Client: The target is Protein ninG: MKKALSKKLDKLWSDKVKEYGMCEYCHKTKNLNAHHFYSRSIRSVRWDIDNGFCLCVGCHVFSSSFSAHKTPAEFVEWAVEKRGIRWYKTVKERKNTVVKLTDDDYEEIALKLKQTTFDF

The starting design is this nanobody: QVQLVESGGGLVQPGGSLRLSCVASGFTVSDSDMNWFRQAPGKEREFVAGVYFNTGSPYYADSVKGRFTVSRDDAKNTVYLQMNSLKPEDTGVYYCKRSRYGPGLSLWGQGTQVTVSS

The two are predicted to dock like this:
């Protein structure tokens, strides 16, 4: 039904988050993933760029010393320190908002995610 | 009109110092993470140093820790990279980059050449 639209938005969102250009924790520039701070199953924030972190695969999944998956408490502490409490409260409020997305909403999200970086 | 302009590069002997400037126009430098990258001939751009917008805290690649200092002057809307104890390995084009999570523009400057040679 909307499975193809969701996959398209997932790619647009991931590409936009990765424009950060490096791992936000360790600053490596290769093997970058876009990580959802709040679960991708939460539709109110699934395609929200403020809910995304650009992380290398190690800091996303594999590192036992620091990663979103293996050290989630330390990750959250770091994320709040990096982005600030105002960012955290904003994304948390959006995450708790119940949404029913229409086809027009999907198109609007796609347009926002396609906004080009100013680049010359 | 959003723009980053680097300056301060040049030729310097090993052990010398240079100070790079990155002047921002069309946005306030404190609203984004500001970063320095460099690119040697035949190599990919690599991260050097940066400043987190929210805290103003600096962060560095291991290869430059203790030798380079990044700073931000909000009054001049400028980011600096103080490079001390320069080595031939530091040779390259140095780029200033605006990195922003959320709605906003990711932006590169045009670069300034740094050459460390006898």
């Amino acid at each position: 039904m909307k499975k193809a639209l969701s996959k398209k938005l997932d790619k647009l969102w991931s590409d936009k988050v990765k424009e950060y250009g490096m791992c936000e924790y360790c600053h490596k520039t290769k093997n970058l993933n876009a990580h959802h701070f709040y679960s991708r199953s939460i539709r109110s924030v699934r395609w929200d760029i403020d809910n995304g972190f650009c992380l290398c695969v190690g800091c996303h999944v594999f590192s036992s010393s620091f990663s979103a998956h293996k050290t989630p408490a330390e990750f959250v502490e770091w994320a709040v320190e990096k982005r600030g409490i105002r960012w955290y409260k904003t994304v948390k409020e959006r995450k708790n908002t119940v949404v029913k997305l229409t086809d027009d909403d999907y198109e609007e999200i796609a347009l926002k995610l396609k906004q080009t970086t100013f680049d010359f | 009109q959003v723009q980053l302009v680097e300056s301060g590069g040049g030729l310097v002997q090993p052990g010398g110092s240079l100070r790079l400037s990155c002047v921002a126009s069309g946005f306030t430098v404190s609203d984004s993470d500001m970063n320095w990258f460099r690119q040697a001939p035949g190599k990919e751009r690599e991260f050097v140093a940066g400043v987190y917008f929210n805290t103003g805290s600096p962060y560095y690649a291991d290869s430059v820790k203790g030798r380079f200092t990044v700073s931000r002057d909000d009054a001049k809307n400028t980011v600096y990279l103080q490079m001390n104890s320069l080595k031939p390995e530091d040779t390259g084009v140095y780029y200033c980059k605006r990195s922003r999570y959320g709605p906003g523009l990711s932006l590169w400057g045009q670069g300034t050449q740094v050459t460390v040679s006898s």

Consultant: Every structure we discuss, and every gain, loss or tie in binding, is computed rather than measured.

Client: Numbering sequentially along each chain, how would P to K at nanobody position 103 change the interaction with the target?

Consultant: It is predicted to strengthen it greatly. In CDR3, proline only grazes the target's D50, whereas lysine lies against D119, a plausible partner for a positive side chain. The pose also shifts. The binder's K97 trades hydrogen bonds to the target's E19 and Y20 backbone for one to G21 and touches M22, which the binder's F47 leaves. Its Y101 reaches the target's D50. The gain may owe much to this rearrangement. K103 is carried forward.

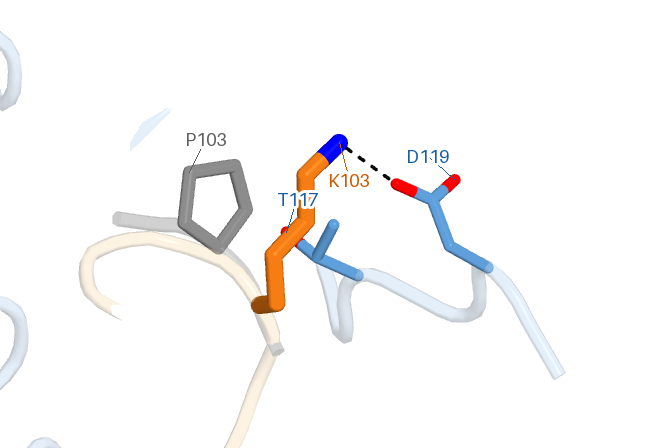
P to K at position 103 near the target's T117 and D119, with the old binder laid onto the new pose, the old side chain gray, the new orange and target residues blue. Only one of the repeated predictions is pictured each time, with dashes for its possible hydrogen bonds; some don't hold up in repeat predictions, and the text doesn't count them.

Client: Pick the right word for predicted binding with S to A at position 99: stronger or weaker?

Consultant: Neither; about equal. This CDR3 serine rests on the target's Y20 and hydrogen-bonds to its backbone. Alanine keeps the packing but loses the bond, while the binder's R98 gains a salt bridge to the target's D119, perhaps compensating. S99 stays.

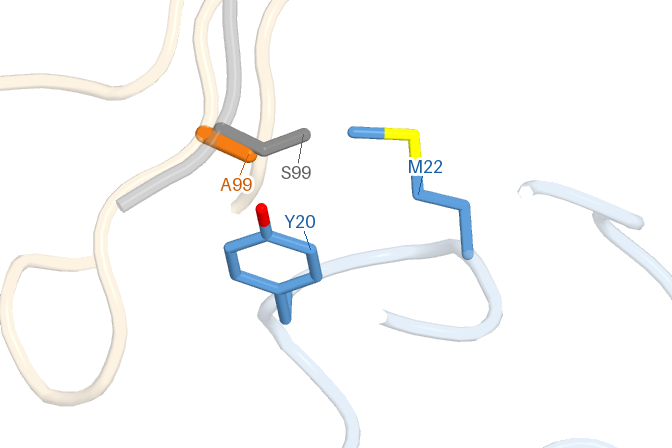
S to A at position 99, with the target's Y20 and M22.

Client: True or false: S to V at position 57 makes the nanobody a weaker binder.

Consultant: False, it is predicted to become stronger. The CDR2 serine has no steady contact, but valine packs against the target's E81, and the binder's T55 gains a hydrogen bond to that residue's backbone. A small nonpolar group probably suits the carbon stem of glutamate. V57 joins the best design so far.

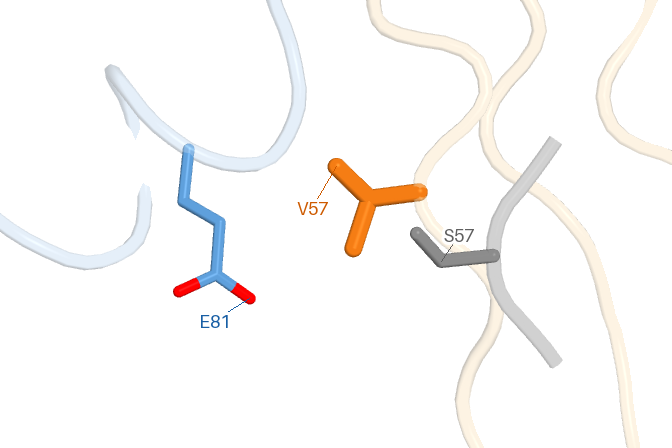
S to V at position 57, with the target's E81.

Client: What happens to binding with T to L at position 55, R to F at position 100 and G to H at position 102?

Consultant: Predicted binding deteriorates sharply, and no reliable pose emerges. Beforehand, T55 in CDR2 bonds to the target's E81 backbone, while R100 and G102 in CDR3 just brush the target's Y20 and I49, respectively. Lost bonding or crowding could be responsible, but this mutant cannot separate the mutations. None is kept.

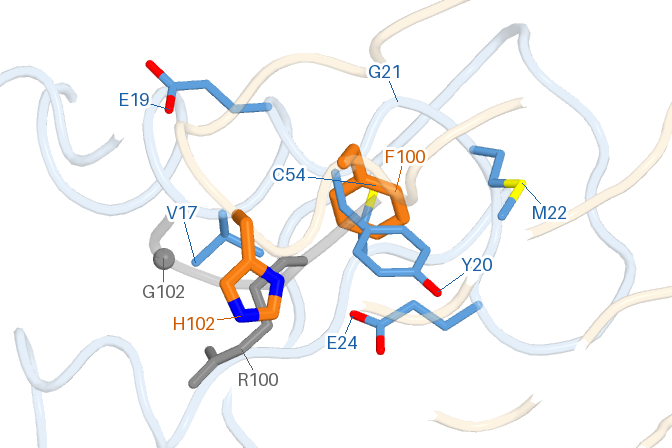
R to F at position 100 and G to H at position 102, laid onto the earlier pose, with target residues including Y20, G21 and M22.

Client: Explain briefly how L to H at position 105 changes binding.

Consultant: It boosts predicted binding. Both side chains at this CDR3 position lie against the target's E19, but polar histidine may be the better neighbor for an acid. The binder's Y101 also gains a hydrogen bond to the target's D50. H105 is carried forward.

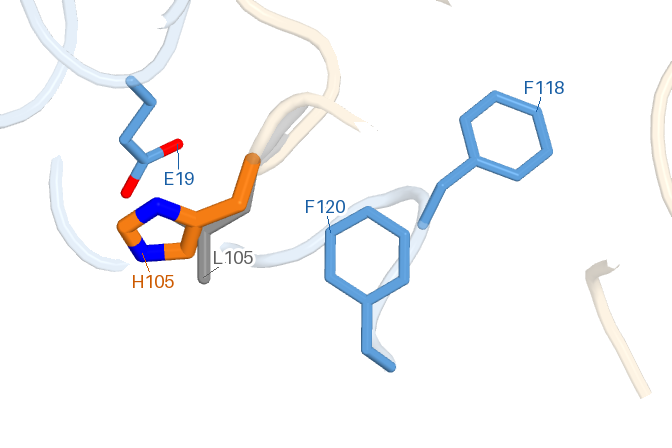
L to H at position 105, with the target's E19, F118 and F120.

Client: How would S to L at position 99 change the interaction?

Consultant: It is expected to weaken it severely, leaving no dependable pose. Serine's bond to the target's Y20 backbone is impossible for leucine, but alanine lacks it too and is tolerated. Bulk is therefore the likelier problem. S99 remains.

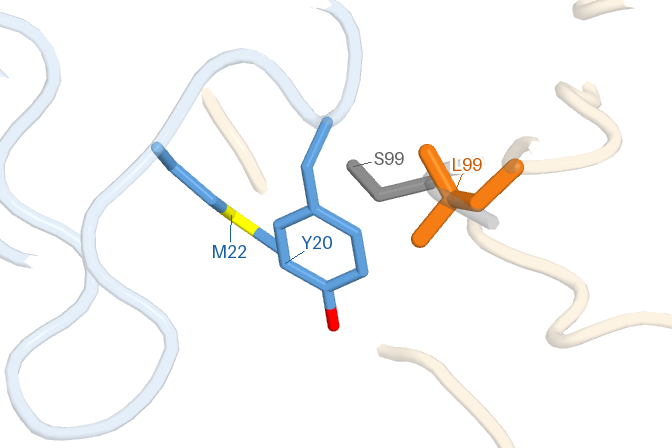
S to L at position 99, with the target's Y20 and M22.

Client: Stronger or weaker with S to Y at position 32?

Consultant: Much weaker, by prediction. The CDR1 serine has no steady partner, whereas tyrosine packs against the target's D119 and hydrogen-bonds to it. Those added contacts don't explain the drop. The best design so far is unchanged.

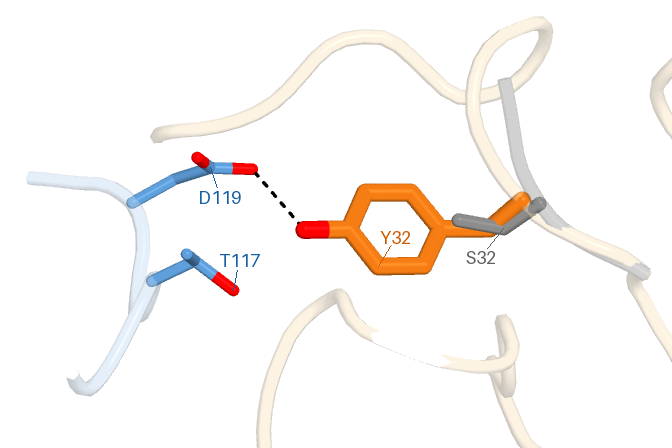
S to Y at position 32, with the target's T117 and D119.

Client: True or false: N to D at position 54 makes it a weaker binder.

Consultant: True, it is predicted to become far weaker, with no trustworthy pose. This CDR2 asparagine sits against the target's R83 and hydrogen-bonds to its backbone. Aspartate might seem a natural match for arginine, but its side chain cannot donate a hydrogen bond, which may be what this spot requires. N54 stays.

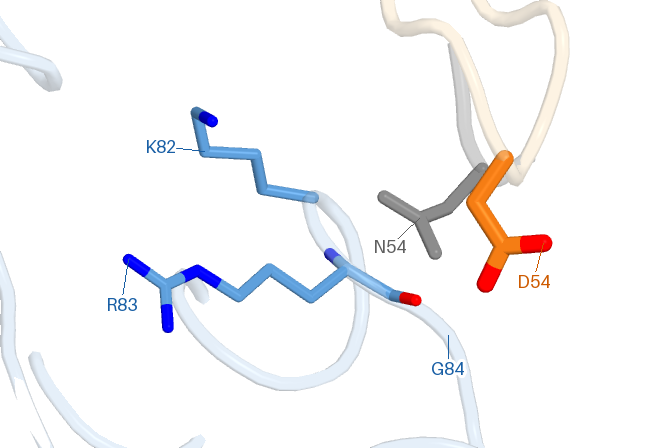
N to D at position 54, with the target's K82, R83 and G84.

Client: What happens with S to A at position 99, now that V57 and H105 are present?

Consultant: Predicted binding again stays level. Alanine still touches the target's Y20 without the backbone bond, and this time no salt bridge appears in exchange. That suggests small size matters more than the hydroxyl. Serine is retained.

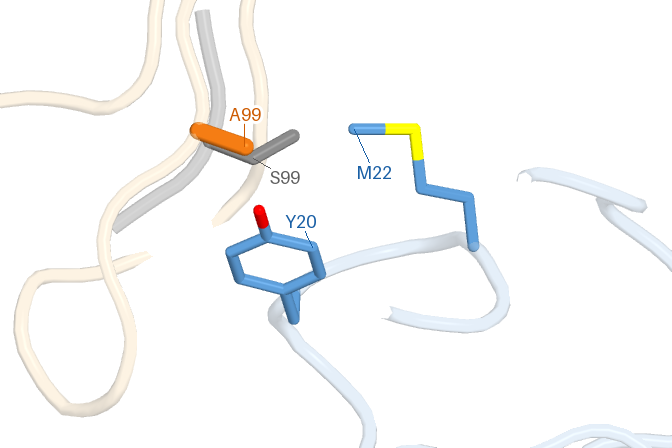
S to A at position 99, again with the target's Y20 and M22.

Client: Explain briefly the effect of F to Y at position 27, R to Q at position 98 and K to L at position 103.

Consultant: Together they erode predicted binding. In CDR1, Y27 makes a new contact with the target's F118. In CDR3, Q98 mostly gives up arginine's packing on F118, while L103 settles against the target's T117 and F118, which lysine by now only skims. The binder's V2 reaches the target's F120, but its H105 leaves the target's E19. Removing two positive charges near the target's D119 may hurt, though no single mutation can be blamed. All are dropped.

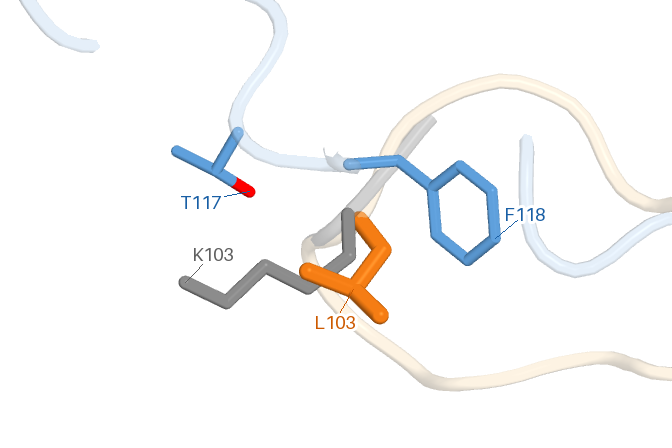
K to L at position 103, with the target's T117 and F118.

Client: How would Y to R at position 52 change the interaction?

Consultant: It would weaken it greatly in the prediction, which finds no convincing pose. This CDR2 tyrosine hydrogen-bonds to the target's W78 and packs against E81 and K82. Arginine removes the ring and may bring positive charge too close to the target's K82 and R83. Y52 stays.

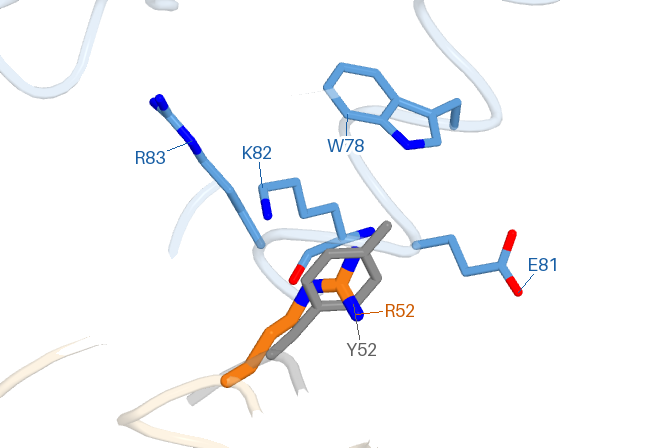
Y to R at position 52, with the target's W78, E81, K82 and R83.

Client: Stronger or weaker with G to V at position 102?

Consultant: Far weaker, as modelled, and the pose becomes uncertain. The CDR3 glycine only lightly touches the target's K16, I49 and T117. The loop may need its flexibility or lack room for a side chain, which would also fit the earlier mutant containing histidine here. G102 remains.

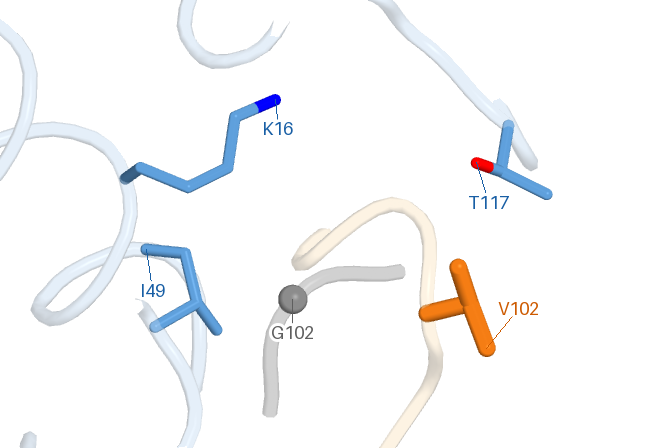
G to V at position 102, laid onto the earlier pose, with the target's K16, I49 and T117.

Client: True or false: T to Q at position 55 makes it a weaker binder.

Consultant: True, predicted binding falls steeply, without a reliable pose. Glutamine can form hydrogen bonds, but is probably too long to reproduce threonine's bond to the target's E81 backbone. The earlier mutant with leucine here is consistent with a need for a short polar residue. T55 is kept.

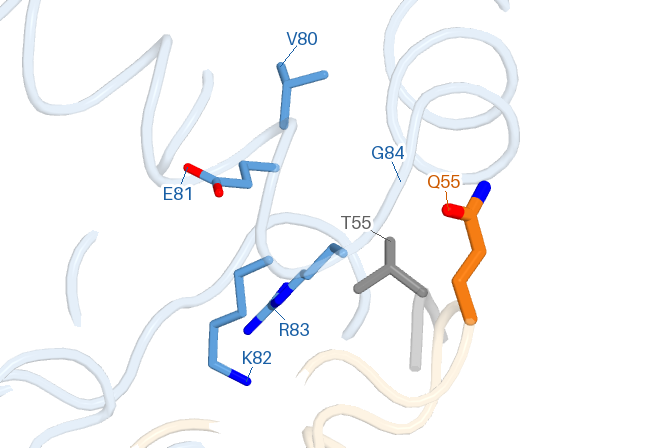
T to Q at position 55, with the target's V80 through G84.

Client: What happens to binding with G to A at position 26?

Consultant: It is expected to stay level. The CDR1 glycine has no steady contact, and alanine scarcely reaches the target's F120, so this position seems peripheral. G26 stays.

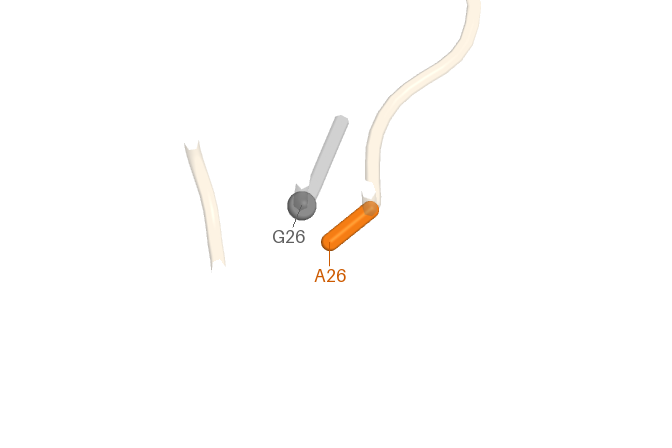
G to A at position 26, with no target residue close enough to be drawn.

Client: Explain briefly how Y to W at position 59 changes binding.

Consultant: It erodes predicted binding. This CDR2 tyrosine lies against the target's H27, whereas tryptophan contacts the target's W78 instead. The larger ring apparently makes a poor exchange of partners, so Y59 remains.

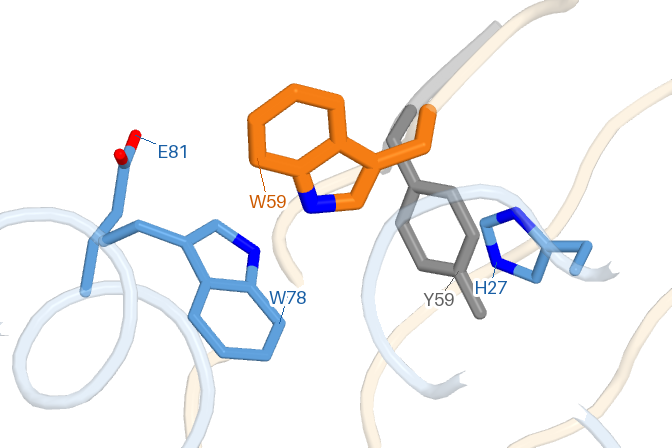
Y to W at position 59, with the target's H27, W78 and E81.

Client: How would Y to F at position 52 change the interaction?

Consultant: It is predicted to weaken it greatly. Phenylalanine still packs on the target's K82, but loses the bond to W78 and the contact with E81. The binder's T55 and V57 also let go of the target's E81, although its R98 reaches the target's F120. Only a hydroxyl is removed, so that group appears to hold this part of CDR2 in place. Y52 is retained.

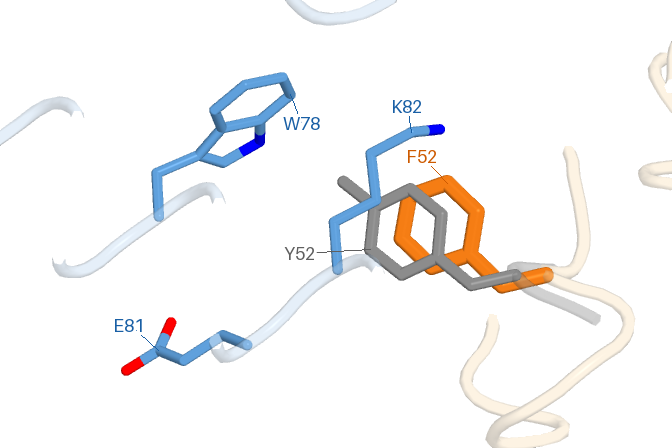
Y to F at position 52, with the target's W78, E81 and K82.

Client: Stronger or weaker with S to Y at position 32, P to T at position 58 and Y to T at position 101?

Consultant: Stronger, by prediction. In CDR3, Y101 packs against the target's I49, D50 and R83 and bonds to D50; threonine replaces all that with a hydrogen bond to R83. Positions 32 in CDR1 and 58 in CDR2 have no steady contact before or after, and the binder's Y52 loses its packing on the target's E81. The contacts don't readily explain the gain, and no mutation can take sole credit. Y32 is unfavorable alone, so its effect may depend on context. All three are kept.

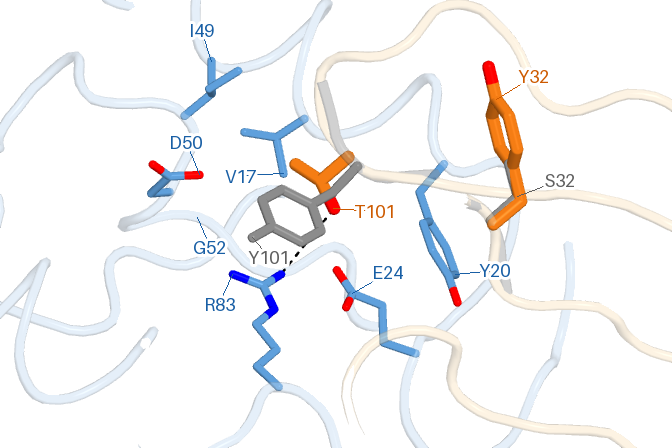
Y to T at position 101 and S to Y at position 32, with target residues including Y20, I49, D50 and R83.

Client: Which design is best overall?

Consultant: The one carrying Y32, V57, T58, T101, K103 and H105, which has a confident modelled interface and is predicted to bind far better than the start: QVQLVESGGGLVQPGGSLRLSCVASGFTVSDYDMNWFRQAPGKEREFVAGVYFNTGVTYYADSVKGRFTVSRDDAKNTVYLQMNSLKPEDTGVYYCKRSRTGKGHSLWGQGTQVTVSS

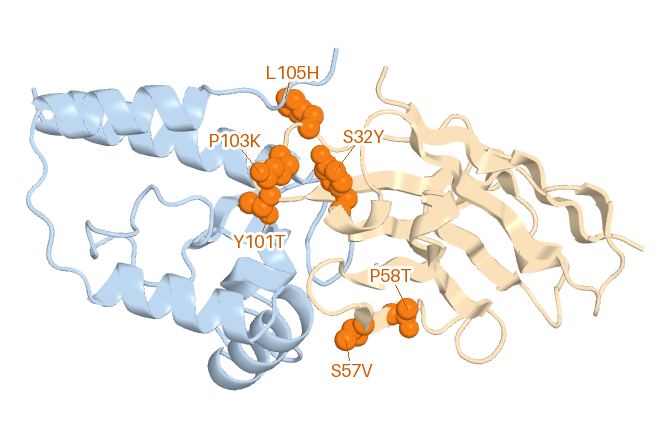
The whole final complex, with the target pale blue, the binder pale orange and side chains that differ from the start as orange spheres.

Client: What does this target want from a binder?

Consultant: Against the target's W78 and E81 to R83, the predictions favor a precisely fitted CDR2: tyrosine with its hydroxyl at 52, neutral asparagine at 54, short polar threonine at 55 and nonpolar valine at 57. The binder's Y59 is preferred to tryptophan beside the target's H27.

Along the target's E19 to M22, they favor a small residue at binder position 99 and histidine at 105. Elsewhere in CDR3, they favor glycine at 102 and lysine over proline at 103, while T101 is supported only in combination.

Other modelled contacts are not tested by mutation. The binder's D33 and E44 form salt bridges with the target's K82 and K30, its K97 and S106 bond to the target's backbone, and its N35, F37 and F47 cover the target's M22 and H27.

The predictions argue against bulk at binder positions 99 and 102, longer side chains at 55, an acid at 54 and replacing Y52. They also caution against simply adding contacts with the target's tail, T117 to F120, since several mutants that do so are predicted to bind worse.